Side-chain swaps in a nanobody against an MmcQ/YjbR family protein

The surface that the nanobody covers on its target, an MmcQ/YjbR family DNA-binding protein from Bacillota, consists mostly of loops, with aromatic side chains set among charged and polar ones. All structures and binding effects described here are computed, and none is measured.

Target sequence: MNRNNFINYLQQEYICDVDYPWEKYPDYVVIRRRDNQKWFAGIFAIKGYQLGQDTNEPMDVVNLKCEPDLIPNLIRESGIYPAYHMNKQHWISMDIERYEDIEKLKMLVDMSYRLVGKK

Starting nanobody sequence: QVQLQESGGGLVQAGGSLRLSCTYSGQVDDTYRFGWFRQAPGKERETVATIDLMFGETQYADAVKGRFTISRDNAKDTVYLEMNSLKPEDTAVYYCASNDPQGRPGRWDNWGQGTQVTVSS

The two are predicted to dock like this:
């Protein structure tokens, strides 16, 4: 799913606000729950080496909060990684464009949305 | 829980330099922002400088621009404030604080106990 279609999906499915918190990185966007202003999706335009991949190719990733017990198995899948910059015990990064199981991506977004709302 | 401890304050002559350190512990990741604040007797606490851990993006109060530098060392879990060309007006208790960007924007949720900086003429 391309970056813009993914952002549109989030805005259609969730009561959320789009925020650009880094002035030097205008393509870095966070999608916040409207009720508590906590982000449940961070969307970053990066290079593969920034996730420890042996490549300089561009990637659009989404950082999602995840149940800690699920993360060790999830990051074994192609297109799912330990989180870019965020706490790797609670967050994952997913390659938005190349991840093939769209229904699983949507399910993991929903988990992140719910987990962020608990606190 | 995030815990913060300041160090490096002290007495220094005008024109001198001082380096403050803020060591943090707890569940901190690169999305956190840190700030240095100061409060002189009888005055409101004011922002001195801020930095985000992810990209090192900084902001400074006008009164300290060109004299103070905020920096981070994520490997040491430490944020620094390098203070040069110190003036008696810089005399204050300096506080480190953190903001979790997962929390409310602009809210500084965790505070250190402060370190005294005294600049004599």
């Amino acid at each position: 799913m391309n970056r813009n279609n993914f952002i549109n999906y989030l805005q259609q499915e969730y009561i959320c606000d789009v925020d650009y918190p880094w002035e030097k990185y205008p393509d870095y966007v966070v999608i916040r729950r409207r009720d508590n202003q906590k982000w449940f999706a961070g969307i970053f335009a990066i290079k593969g080496y920034q996730l420890g991949q042996d490549t300089n190719e561009p990637m659009d990733v989404v950082n999602l909060k995840c149940e800690p017990d699920l993360i060790p198995n999830l990051i074994r899948e192609s297109g799912i990684y330990p989180a870019y910059h965020m706490n790797k015990q609670h967050w994952i990064s997913m390659d938005i464009e190349r991840y093939e199981d769209i229904e699983k991506l949507k399910m993991l977004v929903d988990m992140s949305y719910r987990l962020v709302g608990k606190k | 829980q995030v815990q913060l401890q300041e160090s490096g304050g002290g007495l220094v002559q005008a024109g001198g330099s001082l380096r403050l350190s803020c060591t943090y512990s707890g569940q901190v990741d690169d999305t956190y922002r840190f700030g240095w604040f100061r409060q002189a007797p009888g005055k409101e606490r004011e922002t001195v400088a801020t930095i985000d851990l992810m990209f090192g993006e900084t902001q400074y109060a006008d009164a300290v621009k060109g004299r103070f530098t905020i920096s981070r060392d994520n490997a040491k879990d430490t944020v620094y404030l390098e203070m040069n060309s110190l003036k008696p007006e810089d005399t204050a208790v300096y506080y480190c604080a953190s903001n979790d960007p997962q929390g409310r924007p602009g809210r500084w949720d965790n505070w250190g106990q402060g370190t005294q900086v005294t600049v004599s003429s």

Numbering is sequential along each chain and follows no antibody scheme. Initially, binder D29, D30 and T31 in CDR1 meet target W39, H85, M86 and N87, while D52, M54, F55 and E57 in CDR2 gather around target W22. Each candidate is made from, and compared with, the best design so far, called the incumbent.

The first candidate, Q102N, shortens a CDR3 glutamine that only grazes target K38, W39, W91 and V116. Its predicted affinity is conserved, and the starting design stays. The asparagine hydrogen-bonds to the backbone of target W39 and rests against W39 and W91, so a shorter amide appears to serve about as well.

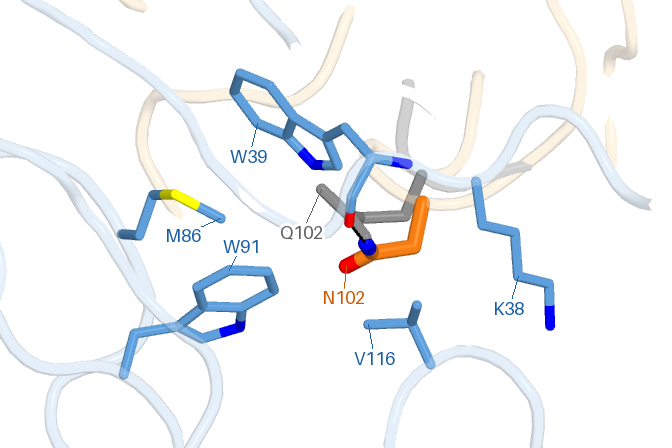
Q102N near target K38, W39, M86, W91 and V116, with the old side chain gray, the new one orange and target residues blue. Here and below, any dashes link polar atoms that lie close in one sampled model; some don't hold up in repeat predictions, and the text doesn't count them.

G103Q adds a side chain to a CDR3 glycine that has no stable target contact. The predicted interaction becomes far stronger, and this candidate is the new incumbent. The glutamine lies against target K38 and hydrogen-bonds to it, while binder P101 gains contact with target W39. A long polar side chain plausibly reaches a partner that glycine cannot, and may also steady the loop.

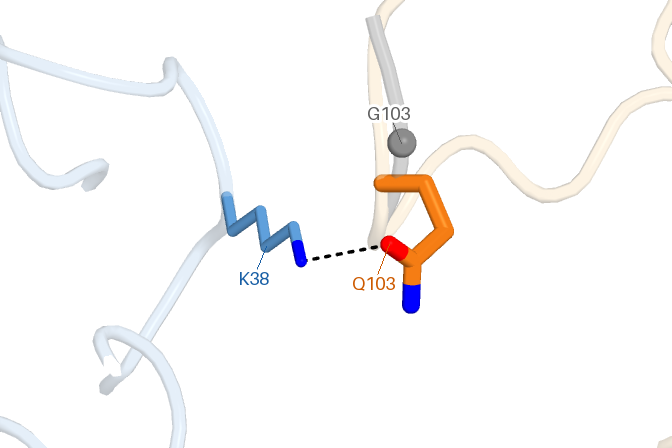
G103Q beside target K38.

Q102Y replaces a glutamine that now hydrogen-bonds to the backbone of target W39 and lies against W39, M86 and W91. The swap is predicted to reduce affinity greatly and is discarded. No reliable binding pose emerges, so the reason is uncertain, but a rigid ring may be too bulky for a site that accepts either amide.

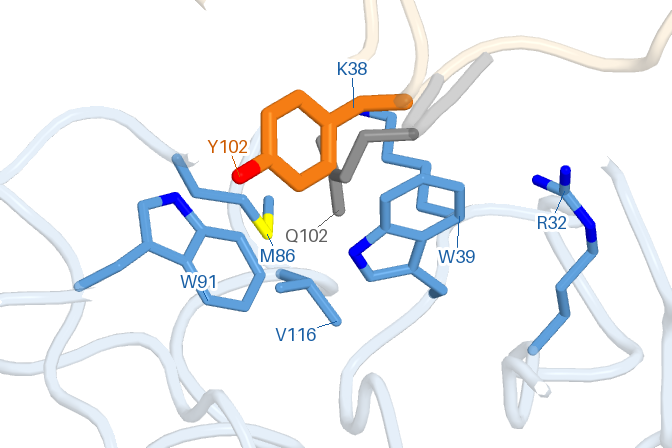
Q102Y laid onto the earlier design's pose, among target R32, K38, W39, M86, W91 and V116.

In CDR1, D29S shortens an aspartate that touches target M86 and hydrogen-bonds to the backbone of N87. Computed affinity is compromised, and the aspartate stays. Serine makes no lasting contact, probably for lack of reach, and neighbouring binder D30 loses its backbone hydrogen bond with target H85.

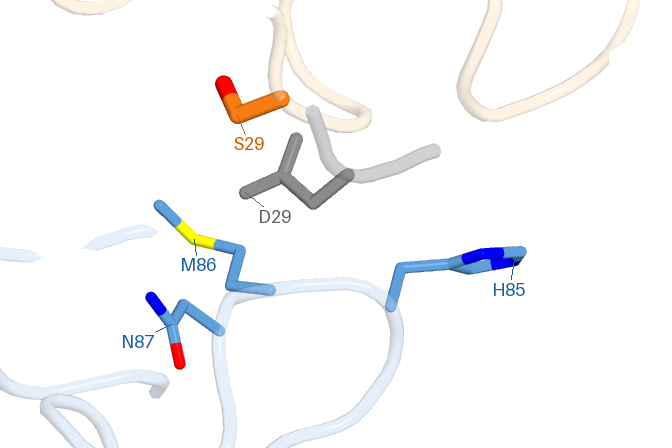
D29S near target H85, M86 and N87.

M54H changes a CDR2 methionine nestled against target W22, Y28 and H85. Relative to the incumbent, the modelled interaction is weaker, so the swap is dropped. Histidine hydrogen-bonds to target Y84 and H85 but leaves W22 and Y28, and binder D30 loses a hydrogen bond to H85. The new polar contacts apparently do not replace a flexible, nonpolar chain fitted between rings.

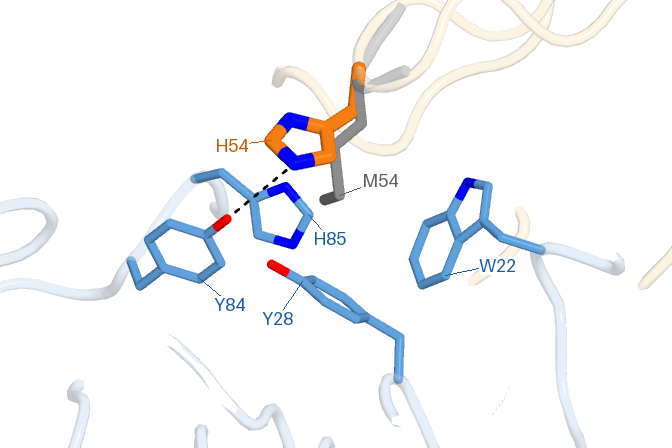
M54H among target W22, Y28, Y84 and H85.

E57Q removes the charge from a CDR2 glutamate resting on target K24 and Y25. The variant is predicted to lower affinity sharply and is not kept. Glutamine instead touches target W22 and hydrogen-bonds to the backbone of P21 and E23, while contacts are lost in all three binder loops. Attraction to target K24 may help position the glutamate, although no salt bridge is seen.

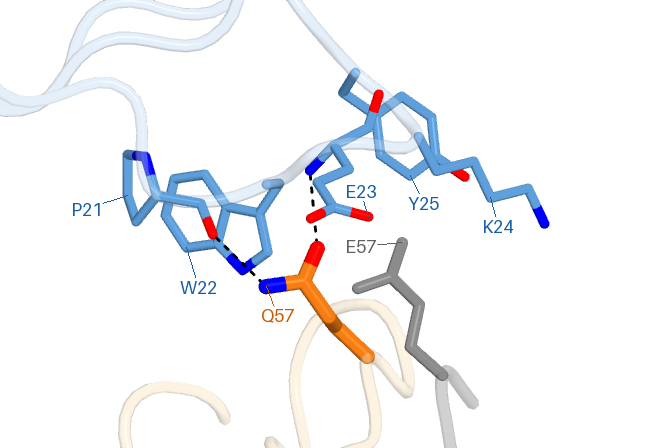
E57Q beside target P21, W22, E23, K24 and Y25.

D30E and Q103Y come together, replacing the binder residues that touch and hydrogen-bond to target H85 and K38, respectively. The pair compromises predicted affinity, and the incumbent stands. The pose shifts: the glutamate hydrogen-bonds to target W39, the tyrosine merely brushes Q37, and binder D29 leaves M86 and N87 for a salt bridge with R32. Both original anchors are gone, but the swaps' separate effects are unknown.

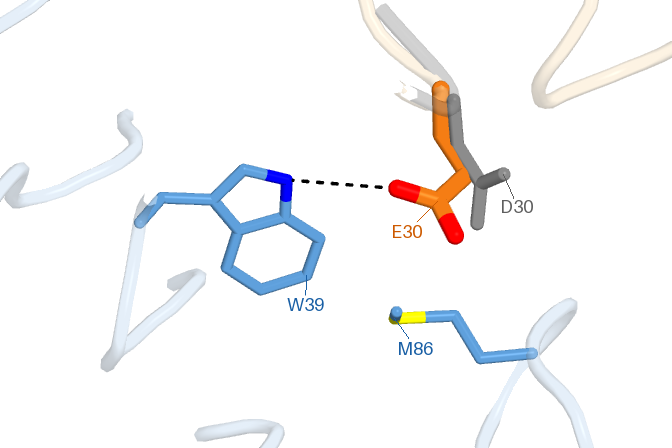
D30E near target W39 and M86, with the old binder laid onto the new pose.

D29Q lengthens and neutralizes the aspartate that meets target M86 and the N87 backbone. The computed interaction is neither stronger nor weaker, and the incumbent is retained. Glutamine keeps those contacts and also leans on N87. Set beside the serine result, this suggests that reach and hydrogen bonding matter more here than charge.

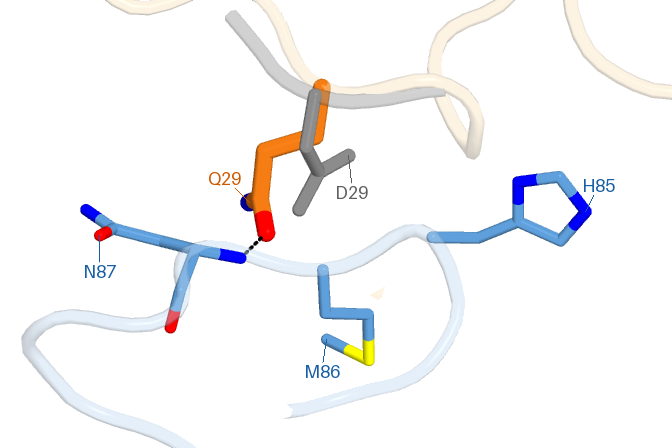
D29Q near target H85, M86 and N87.

P101M replaces a CDR3 proline that lies on target W39 and hydrogen-bonds through its backbone to R32. This change is predicted to enhance affinity and is carried forward. Methionine preserves both contacts and extends to target W22, probably adding nonpolar packing between the tryptophans. Elsewhere, binder M54 and F55 reach target F44, while binder D29 lets go of M86 and N87.

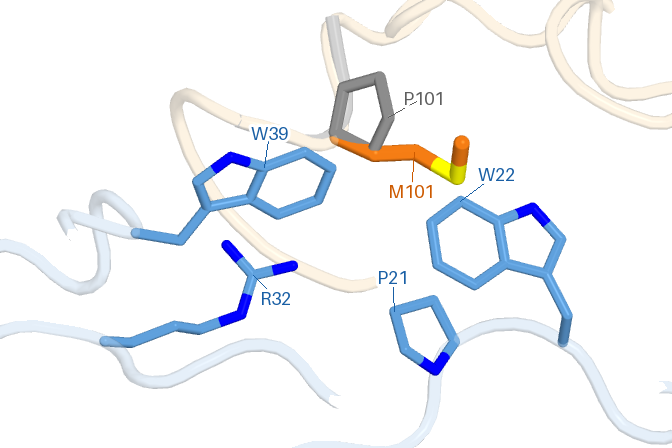
P101M among target P21, W22, R32 and W39.

Q102V puts a branched hydrocarbon in place of the glutamine that sits against target W39 and W91 and bonds to the W39 backbone. Modelled affinity is compromised, so glutamine remains. Valine keeps the packing and the backbone-to-backbone hydrogen bond, but its side chain cannot form one, and binder Q103 no longer lies against target K38. The amide, shared by glutamine and asparagine, seems to be what valine lacks.

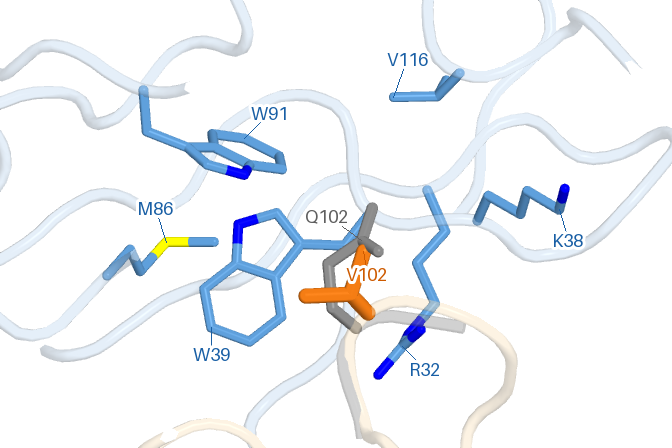
Q102V among target R32, K38, W39, M86, W91 and V116.

R104G strips the side chain from a CDR3 arginine that hardly reaches target R32 and Q37. The interaction is predicted to be about as strong as before, and the incumbent is unchanged. Glycine is equally peripheral, suggesting that this arginine contributes little.

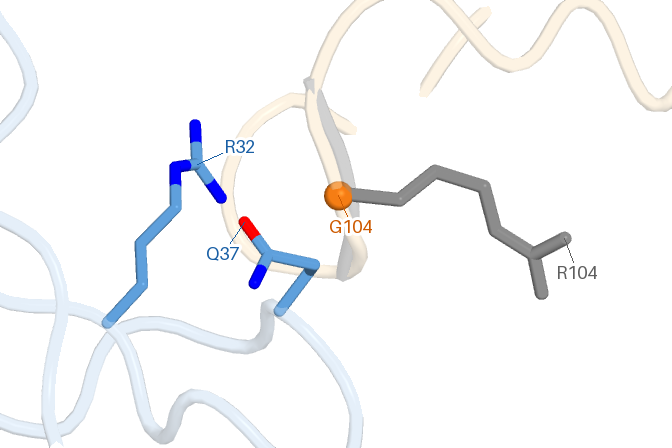
R104G near target R32 and Q37.

The next candidate combines F34M, at a CDR1 position with no persistent target contact, and F55L, whose CDR2 phenylalanine touches target W22, Y25, Y28, F44, Y84 and H85. Together they are computed to enhance affinity, and both enter the incumbent. M34 remains out of contact, and leucine keeps only W22, Y25 and Y28. Binder D52 gains packing on target W22 and binder M54 on Y28, although M101 leaves target W39 and Q103 loses its hydrogen bond to K38. CDR2 may fit more snugly, but neither swap can be credited alone.

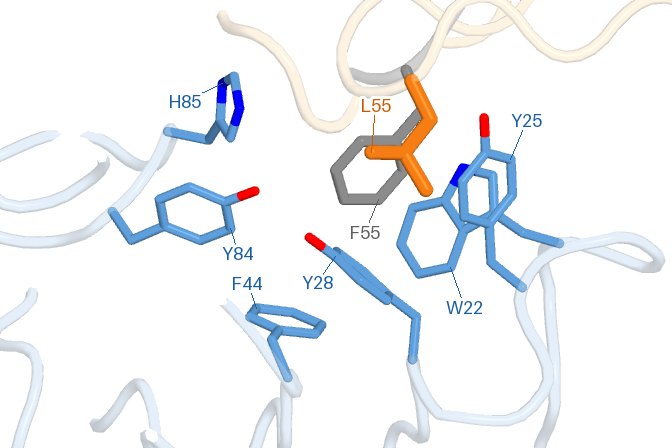
F55L among target W22, Y25, Y28, F44, Y84 and H85.

D29Y places a ring where the binder's aspartate now only skims target H85, M86 and N87. Predicted affinity is severely compromised, and the swap is rejected. The variant has no dependable pose to inspect. Since glutamine was tolerated earlier, rigid bulk may be the difficulty, even at a position making so little contact.

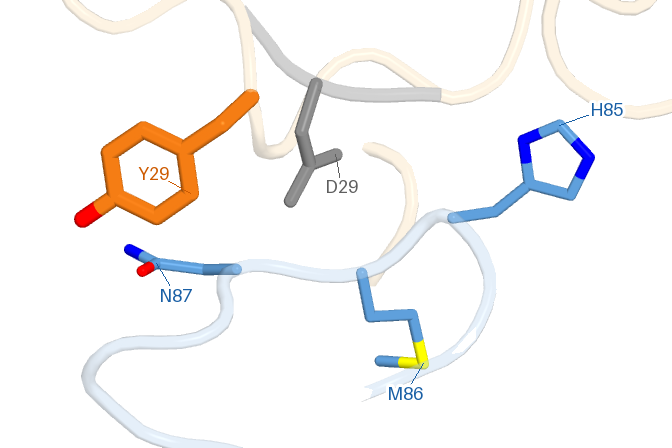
D29Y laid onto the earlier design's pose, near target H85, M86 and N87.

M101F exchanges the methionine that touches target W22 and bonds through its backbone to R32. The modelled interaction is weaker than the incumbent's, and methionine stays. Phenylalanine keeps the backbone bond but settles against target P21, R32 and W39, away from W22. A flexible chain probably follows this surface better than a flat ring.

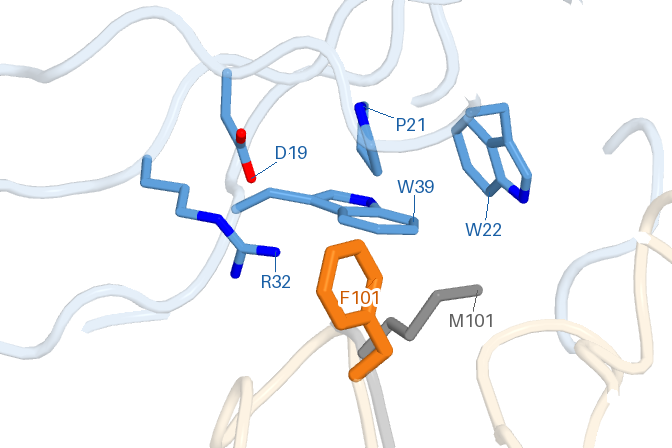
M101F among target D19, P21, W22, R32 and W39.

R33K alters a CDR1 arginine that hydrogen-bonds to the backbone of target P21. The change is predicted to be neutral for affinity and is not adopted. Lysine keeps the charge but has no regular target contact, so that hydrogen bond appears dispensable.

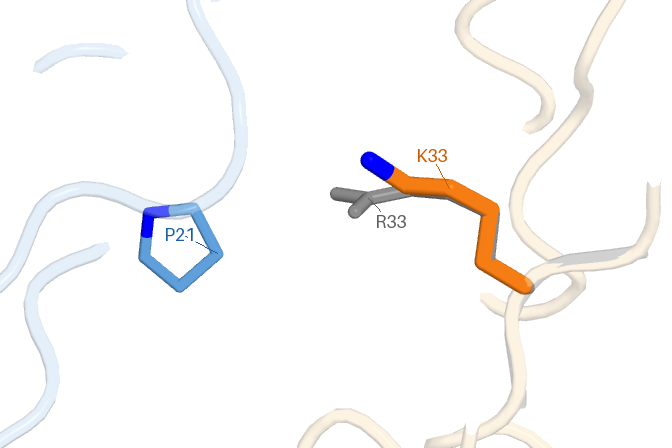
R33K near target P21.

M54S and P105I jointly replace the CDR2 methionine against target W22, Y28 and H85 and a CDR3 proline against R32 and Q37. Computed affinity is heavily compromised, and neither is kept. Serine offers only a backbone hydrogen bond to target H85, isoleucine moves to P21, and binder D30 loses its hydrogen bond to H85. Lost aromatic packing would agree with the M54H result, though removing proline may also loosen CDR3.

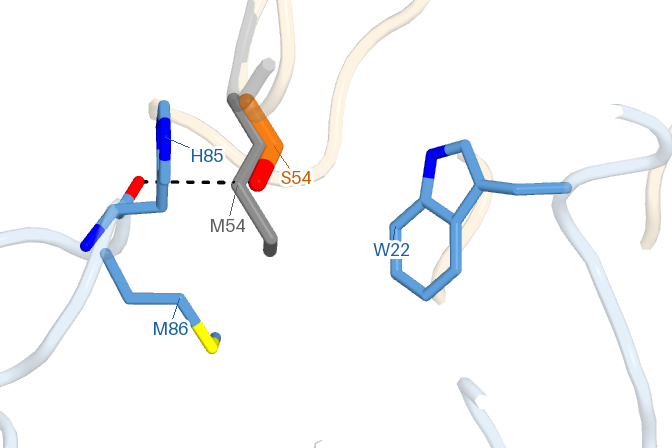
M54S near target W22, H85 and M86, with the old binder laid onto the new pose.

M101F is next paired with P105E, changing the methionine on target W22 and the proline on R32 and Q37. The predicted interaction is far weaker, leaving the incumbent in place. Phenylalanine touches target P21, W22 and W39, while glutamate forms a salt bridge with R32 but approaches the negatively charged D19. Because M101F alone costs less, P105E probably adds to the loss, through repulsion or lost rigidity.

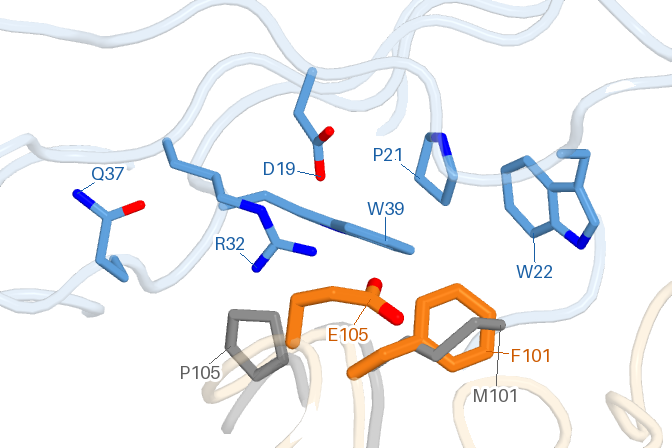
M101F and P105E among target D19, P21, W22, R32, Q37 and W39.

D30S and R33Y alter the CDR1 residues that hydrogen-bond to target H85 and to the P21 backbone, respectively. The pair is predicted to reduce affinity greatly and is discarded. Tyrosine maintains the bond to P21, whereas serine touches H85 without bonding to it. That missing bond is a plausible cause, but the tyrosine's bulk cannot be excluded.

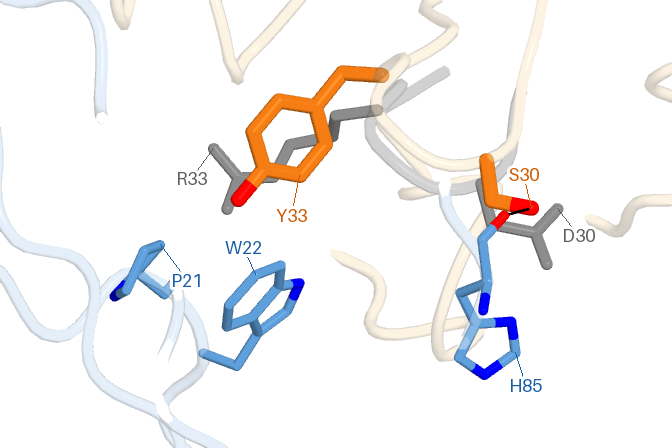
D30S and R33Y near target P21, W22 and H85.

The best design overall carries G103Q, P101M, F34M and F55L. It is predicted to bind far better than the starting nanobody, with a confidently modelled interface.

Final nanobody sequence: QVQLQESGGGLVQAGGSLRLSCTYSGQVDDTYRMGWFRQAPGKERETVATIDLMLGETQYADAVKGRFTISRDNAKDTVYLEMNSLKPEDTAVYYCASNDMQQRPGRWDNWGQGTQVTVSS

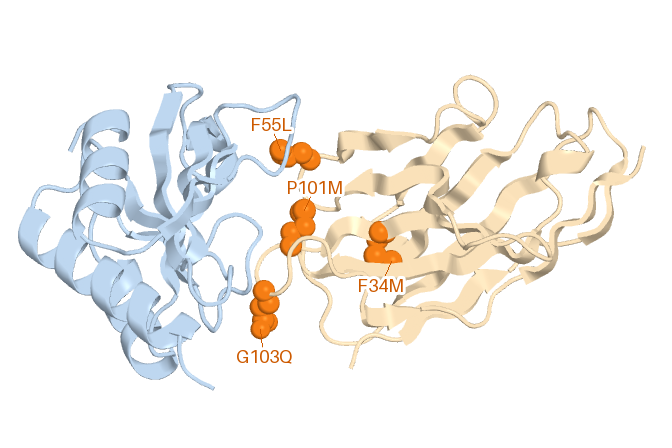
The final complex, with the target pale blue, the binder pale orange and side chains that differ from the start as orange spheres.

Against this target, the predictions favor flexible nonpolar side chains around W22 and its aromatic neighbours: methionine at binder positions 54 and 101, and leucine at 55, tested only alongside M34. They favor glutamine at binder 103 against target K38, a side-chain amide at 102 for the W39 backbone, and glutamate at 57 beside K24. Binder D30 at target H85 and P105 at R32 and Q37 seem worth keeping, although they were changed only in pairs. Binder T31 and D52 also contact the target but are untested.

Binder position 29 accepts aspartate or glutamine, 33 accepts lysine, and 104 can do without its side chain. The predictions disfavor aromatic rings at binder 29, 101 and 102, serine at 29, valine at 102, loss of the charge at 57, and trading nonpolar packing at 54 for hydrogen bonds.